The target is a calcineurin-like phosphoesterase domain-containing protein from Bacteroidota.

Target sequence: MIAGKTKFLCLNTNALESDYSNPVPDFSFIEQERQKDITRFEQTVVVMHARPTSDQFNNNVASVFQYSIKQFPNLLYCTNGHDHIYQKEDIFKDGIIYYGTPNIGKRQFLIFTITKDHYTHELVSY

Starting nanobody, numbered sequentially along the chain: QVQLVESGGGLVQAGGSLRLSCAASGSISAFDDMGWYRQAPGKQREVVATSGRGLPPFYADSVKGRFTISRDNDKNTVDLQMNNLKPEDTADYYCRALDAKEENYVRFYWGQGTQVTVSS

Backbone model:
Amino acid sequence: MIAGKTKFLCLNTNALESDYSNPVPDFSFIEQERQKDITRFEQTVVVMHARPTSDQFNNNVASVFQYSIKQFPNLLYCTNGHDHIYQKEDIFKDGIIYYGTPNIGKRQFLIFTITKDHYTHELVSY
Amino acid sequence: QVQLVESGGGLVQAGGSLRLSCAASGSISAFDDMGWYRQAPGKQREVVATSGRGLPPFYADSVKGRFTISRDNDKNTVDLQMNNLKPEDTADYYCRALDAKEENYVRFYWGQGTQVTVSS
Repeated sequence: MIAGKTKFLCLNTNALESDYSNPVPDFSFIEQERQKDITRFEQTVVVMHARPTSDQFNNNVASVFQYSIKQFPNLLYCTNGHDHIYQKEDIFKDGIIYYGTPNIGKRQFLIFTITKDHYTHELVSY
Repeated sequence: QVQLVESGGGLVQAGGSLRLSCAASGSISAFDDMGWYRQAPGKQREVVATSGRGLPPFYADSVKGRFTISRDNDKNTVDLQMNNLKPEDTADYYCRALDAKEENYVRFYWGQGTQVTVSS
């Protein structure tokens, strides 16, 4: 999905959904998406279910996952839902921060504002 | 306030070497990440190599074993040693620095670029 000049790469990363015919993460899909619409976006955000180091992420491929998403133009940050709490972690110590979104039962959500030279985030309670 | 200045680009024969250098001015603290990106005409800007706070550095597959990134946090500089250059390495090369020290604000800085041309 592209909004403005930002590609939102939405990935299934829940390893419990993986099988021989449907690998999770699907690295073939990631590479196909990297080749699409190359003139329509200048920066990338990854949206996923389970993040690397989570119990439902296939951590045997965590470094390959990092490598694959970093091939996208100007990867800004990643977001994940699975853990049900607000988190902020530079998992690989490379400046790419993984933001865990809170559980809807906590009446909270994250807002990101993205510009050409920065992004901000805000945890909102309602 | 922060300015990134690249240098070291130029024309080189295939199989040759170049060393790119990037210096940051106006910053008093180390960046969370510094790296090199490149863009050929009509193509998207792509990552070449990055050096964050973690080990080891990141390299695109197309440059692994040929390019080496090095970083000096005290001087806020990042260099790219490019060996065994190929015509497909021809591009504008850009330095990027990322500052994520503020709680809710992450900033990235780009240099103006330096041209690398590799002839056959």

Every structure and binding effect we discuss is computed, and none is measured.

## Mutant 1: D33Y and F108R

We begin with two binder mutations. Asp33, in CDR1, rests against the target's Asp94. Phe108, in CDR3, touches the target's Leu76 and Lys116 through Tyr119, and shares a backbone hydrogen bond with Asp117.

The result is a large predicted loss, with no reliable binding arrangement. Putting a charge beside Leu76 may be costly, but we cannot separate the two mutations.

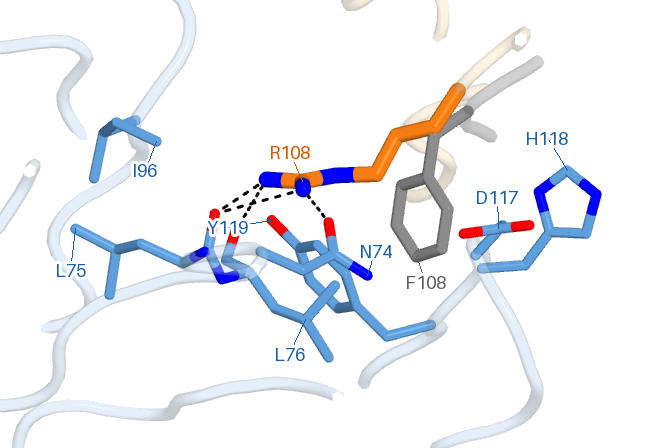
F108R near the target's Leu76, Asp117 and Tyr119, with the old side chain gray, the new one orange and target residues blue. These views use one predicted model apiece and draw its polar contacts as dashes; the text counts only contacts that most of the models share.

## Mutant 2: N104T

Back on the starting design, Asn104 in CDR3 lies against the target's His121, hydrogen-bonding through both backbone and side chain.

Threonine is predicted to destabilize the complex. It keeps the backbone bond but loses the side-chain bond, a plausible cause, although the salt bridge from binder Arg53 to target Asp90 also disappears.

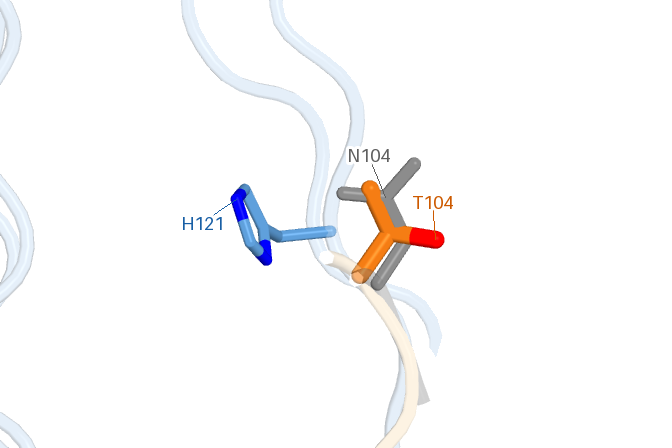
N104T beside the target's His121.

## Mutant 3: E103P

Next door, the binder's Glu103 holds the target's Lys88 with a salt bridge and a backbone hydrogen bond.

With proline, predicted binding is essentially unchanged, and glutamate stays. Only the backbone bond survives, suggesting that the charge pair adds little.

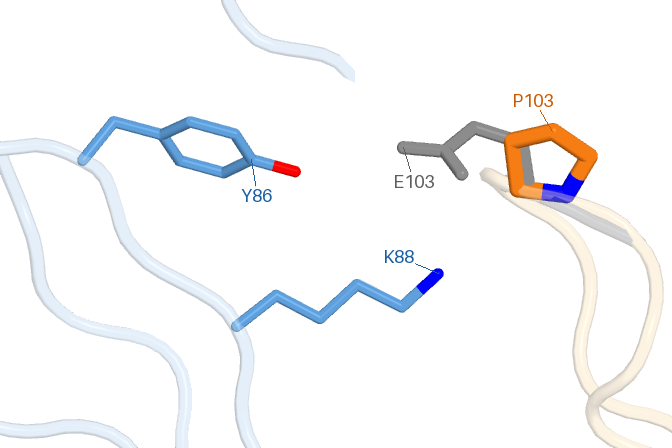
E103P with the target's Tyr86 and Lys88.

## Mutant 4: T50Y

Now we turn to CDR2, where Thr50 hydrogen-bonds to Lys70 on a target helix.

Tyrosine brings a large predicted loss, and the nanobody can no longer be placed with confidence. Both side chains carry a hydroxyl, but the ring probably needs too much room.

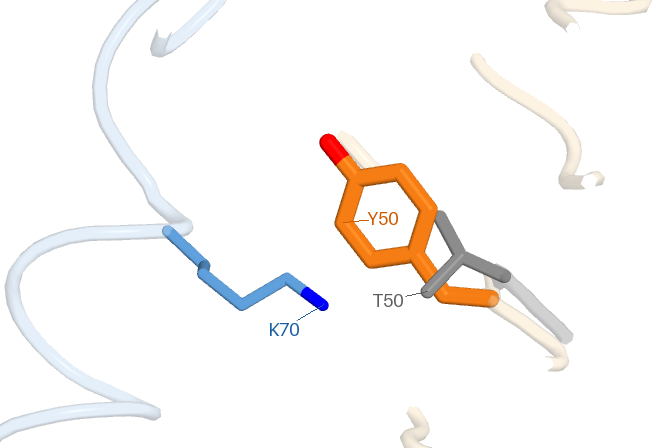
T50Y beside the target's Lys70.

## Mutant 5: V106L

Val106, in CDR3, pairs its backbone with the target's strand residue Tyr119 and nestles against it. Leucine adds one carbon.

That is predicted to destabilize the complex severely, leaving no dependable structure. Since both residues are hydrophobic, the site likely depends on valine's compact, strand-favoring shape.

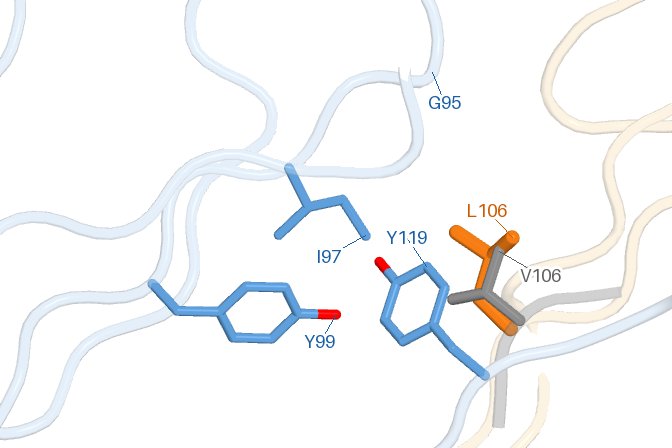
V106L among the target's Gly95, Ile97, Tyr99 and Tyr119.

## Mutant 6: T50S and G52D

Here two CDR2 residues change: Thr50, which bonds to the target's Lys70, and Gly52, which grazes the target's Lys93 and Asp94.

Together they give a predicted loss. Ser50 hardly reaches Lys70, while Asp52 bonds to the backbone of Asp94. The binder's Asp33 loses Asp94, and its Arg53 loses its bonds to target Asp90 and Lys93. The new bond seems to come at its neighbors' expense, though either mutation could be responsible.

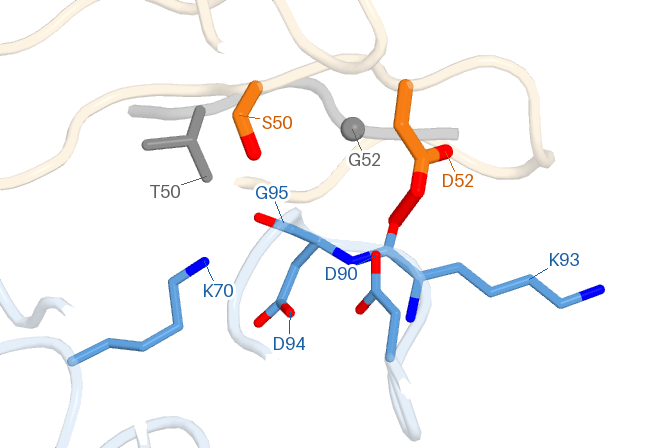
G52D and T50S near the target's Lys70, Asp90, Lys93 and Asp94.

## Mutant 7: G52P

What if the binder's Gly52, brushing the target's Lys93 and Asp94, changes alone?

Proline is predicted to destabilize the complex. It leans on Asp94, but the same contacts of binder Asp33 and Arg53 vanish again. Perhaps a side chain here keeps the loops from settling together.

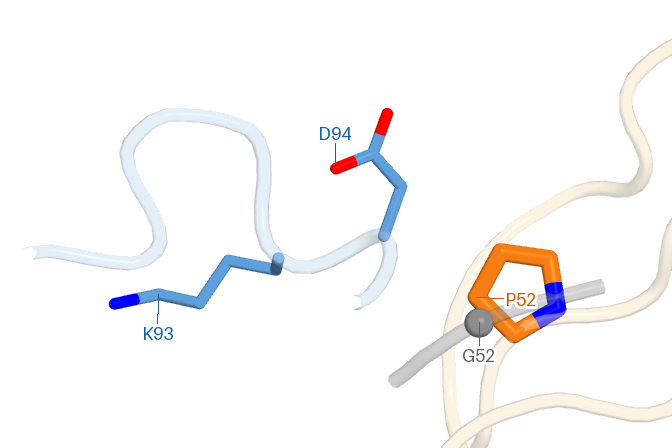
G52P beside the target's Lys93 and Asp94.

## Mutant 8: G52T and E103Y

This time the binder's Gly52, at that same target loop, changes along with Glu103, the partner of target Lys88.

We see a large predicted loss and no trustworthy arrangement. Since position 103 tolerates proline, suspicion falls on Thr52, but the bulky tyrosine may contribute.

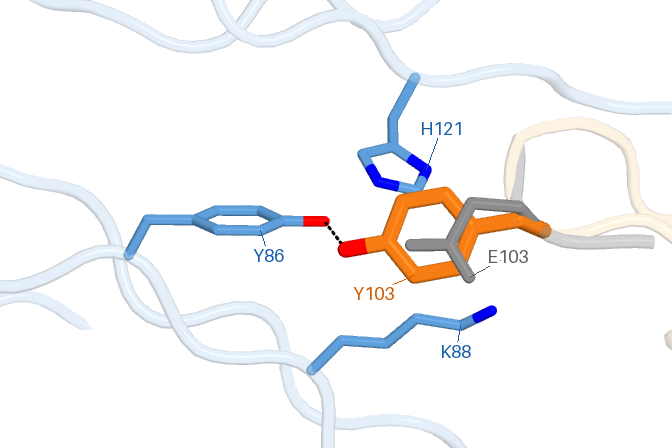
E103Y with the target's Tyr86, Lys88 and His121.

## Mutant 9: N104S and V106L

In CDR3, Asn104 and Val106 pair their backbones with the target's His121 and Tyr119, respectively.

Replacing both is predicted to destabilize the complex greatly, and no clear binding mode emerges. Leucine alone does likewise, so it probably suffices to explain this.

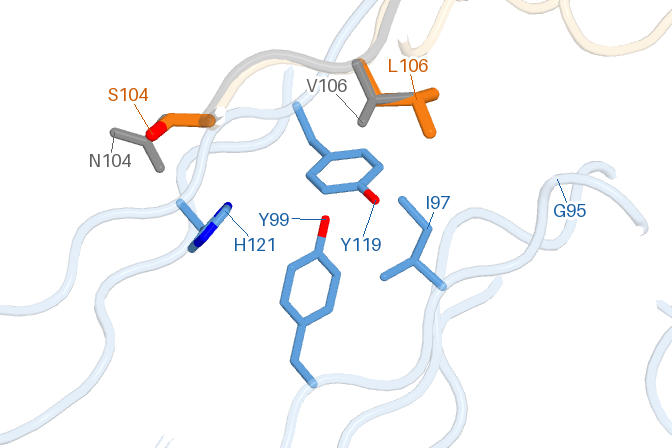
V106L and N104S near the target's Ile97, Tyr119 and His121.

## Mutant 10: Y105N and V106F

The binder's Tyr105 lies across the target's His118 and Thr120, hydrogen-bonding to the histidine. Its neighbor Val106 sits against target Tyr119.

The predicted loss is large, and the contacts are too uncertain to read. Phenylalanine plausibly overfills valine's space, though removing the tyrosine could also matter.

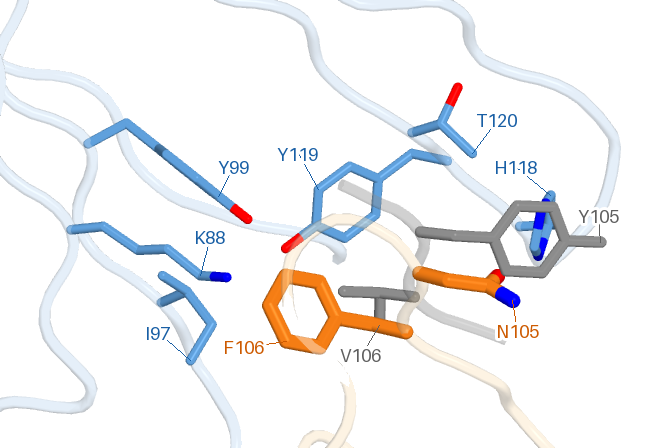
V106F and Y105N near the target's Ile97, His118, Tyr119 and Thr120.

## Mutant 11: R53S and Y105R

Arg53, in CDR2, makes a salt bridge to the target's Asp90 and a backbone bond to its Lys93. Binder Tyr105 covers target His118 and Thr120.

This pair yields a predicted gain and replaces the start as the best design so far. Ser53 keeps the backbone bond, and Arg105 still lies along both target residues. The salt bridge goes, as do the side-chain hydrogen bonds from binder positions 104 and 105. These contacts do not explain the gain, and neither mutation can claim it alone.

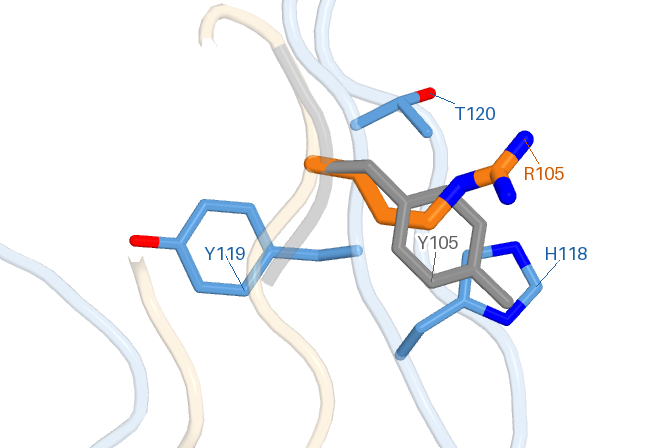
Y105R with the target's His118, Tyr119 and Thr120.

## Mutant 12: D33I

Carrying both mutations forward, we revisit the binder's Asp33, which touches the target's Asp94.

Isoleucine is predicted to destabilize the complex sharply. It contacts both Asp94 and the adjacent Gly95, but binder Thr50 and Ser53 lose their hydrogen bonds to target Lys70 and Lys93. A bulkier, less polar residue may displace CDR2, which would also fit the earlier D33Y mutant.

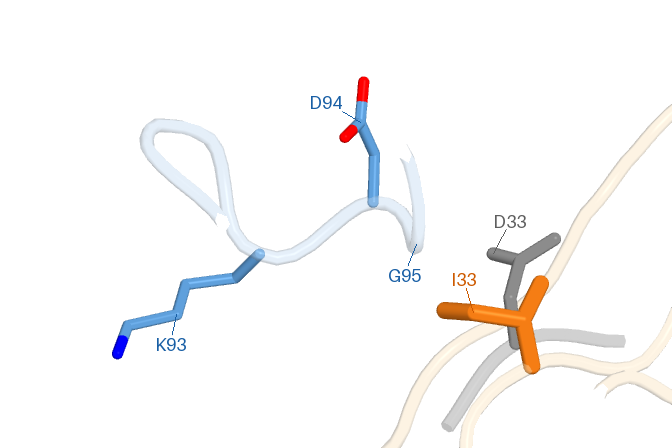
D33I beside the target's Lys93, Asp94 and Gly95.

## Mutant 13: L98I

Leu98, early in CDR3, rests on the target's Gly95. Isoleucine moves the side-chain branch closer to the backbone.

The change is predicted to stabilize the complex, and it joins the best design so far. Ile98 still touches Gly95, while binder Phe108 shifts its packing toward target Tyr119 and away from Lys116 through His118. The benefit may come from subtly reseating CDR3.

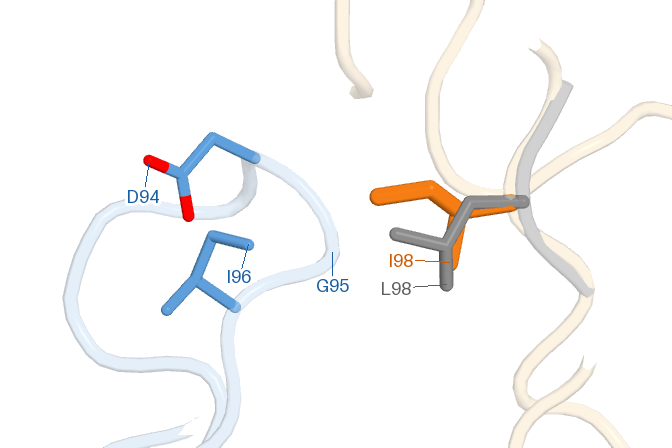
L98I with the target's Asp94, Gly95 and Ile96.

## Mutant 14: N104T

In this background, the binder's Asn104 meets the target's His121 only through packing and a backbone bond.

Threonine makes no appreciable predicted difference and is not kept. Both contacts persist. Unlike in mutant 2, there is no side-chain bond to lose, which may explain the contrast.

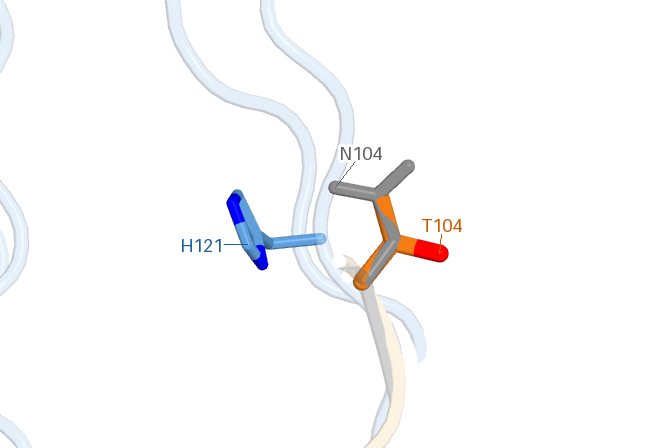
N104T next to the target's His121.

## Mutant 15: N104I

Now the same binder asparagine, against the target's His121, becomes hydrophobic.

Predicted binding holds about level, so asparagine remains. Isoleucine preserves the contacts and adds a hydrogen bond from its backbone to His121, suggesting that the backbone now matters most here.

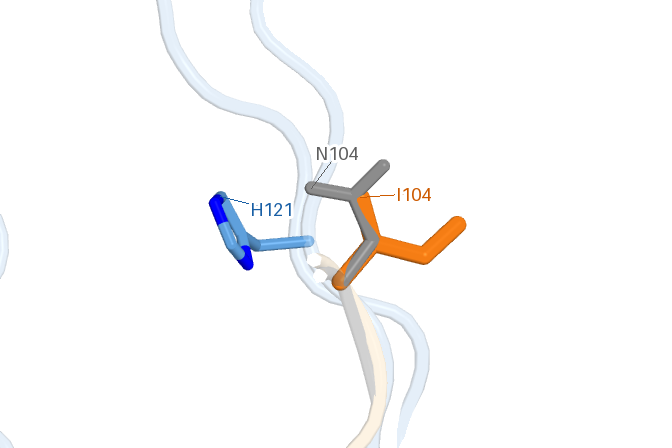
N104I next to the target's His121.

## Mutant 16: R105Q

The binder's Arg105 stretches over the target's His118 and Thr120. Glutamine removes its charge.

The prediction is about the same, and arginine stays. Gln105 touches both residues, while binder Arg107 gains packing and a salt bridge with target Asp117. A positive charge at 105 therefore looks dispensable.

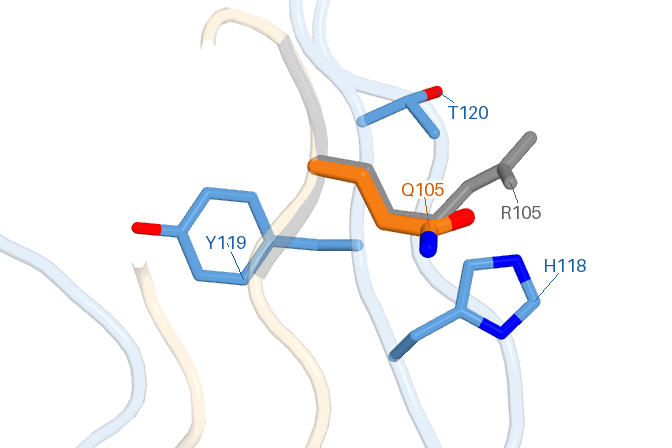
R105Q with the target's His118, Tyr119 and Thr120.

## Mutant 17: E103W and V106K

By now the binder's Glu103 holds target Lys88 only through a backbone bond, while Val106 still sits against target Tyr119.

A large predicted loss follows, despite added contacts. Trp103 reaches target His121, Lys106 bonds to the backbone of target Gly95, and binder Trp110 engages target Asn74 and Asp117. Binder Ser53, however, loses its bond to target Lys93. A long, charged residue in valine's place is a likely cost, though tryptophan may share the blame.

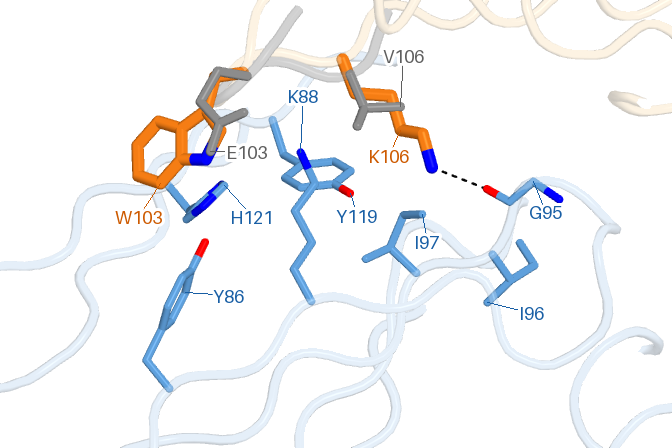
V106K and E103W near the target's Lys88, Gly95, Tyr119 and His121.

## Mutant 18: F58Y and F108M

Phe58, in CDR2, lies against the target's helix residues Tyr67 and Lys70. In CDR3, Phe108 contacts target Leu76 and Tyr119.

These mutations are predicted to destabilize the complex and are dropped. Tyr58 adds a hydrogen bond to Tyr67's backbone, and Met108 keeps its predecessor's partners. The contacts do not account for the loss, though flexible methionine may fit less snugly than a ring.

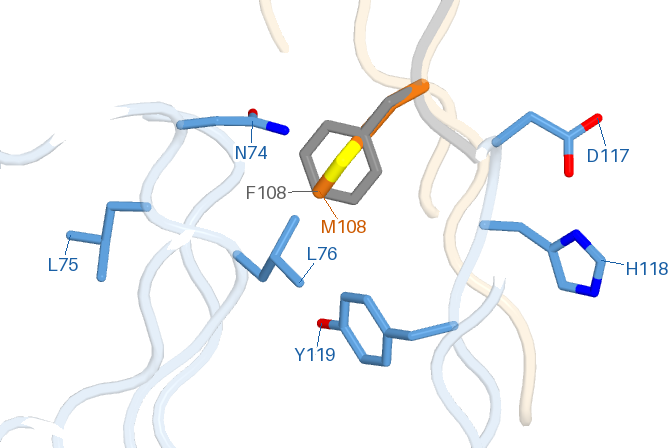
F108M among the target's Leu76, Asp117 and Tyr119.

## What the predictions favor

The best design overall carries R53S, L98I and Y105R, a large predicted gain over the start, with a confidently modelled interface.

Final sequence: QVQLVESGGGLVQAGGSLRLSCAASGSISAFDDMGWYRQAPGKQREVVATSGSGLPPFYADSVKGRFTISRDNDKNTVDLQMNNLKPEDTADYYCRAIDAKEENRVRFYWGQGTQVTVSS

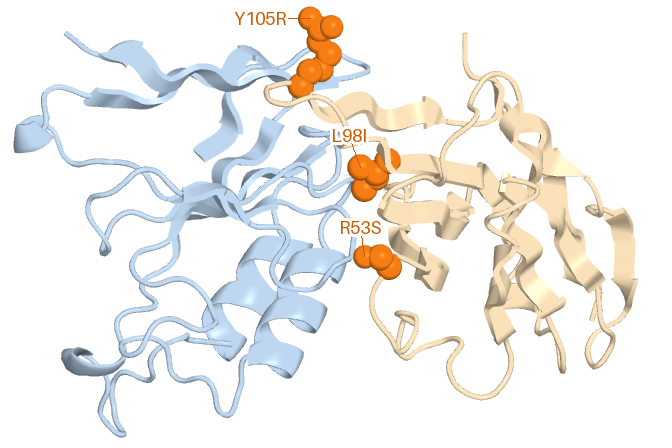
The whole final complex, with the target pale blue, the binder pale orange and side chains that differ from the start as orange spheres.

So what does this target want? The predictions favor a CDR3 whose backbone at 104, 106 and 108 pairs with the target's His121, Tyr119 and Asp117. They favor compact valine at 106, isoleucine at 98 against target Gly95, and probably phenylalanine at 108, which only ever changes alongside another mutation. Binder positions 103 to 105 are more forgiving, accepting proline at 103, arginine or glutamine at 105 and, in the later background, threonine or isoleucine at 104.

Elsewhere, the binder's Thr50, Phe58 and Asp61 hold the target helix at Tyr67 and Lys70, while the backbones of binder Ser53 and Gly54 meet target Lys93. Here the predictions favor keeping threonine at 50, glycine at 52 and aspartate at 33. Above all, they argue against extra bulk at those positions or at 106, even when it brings new contacts.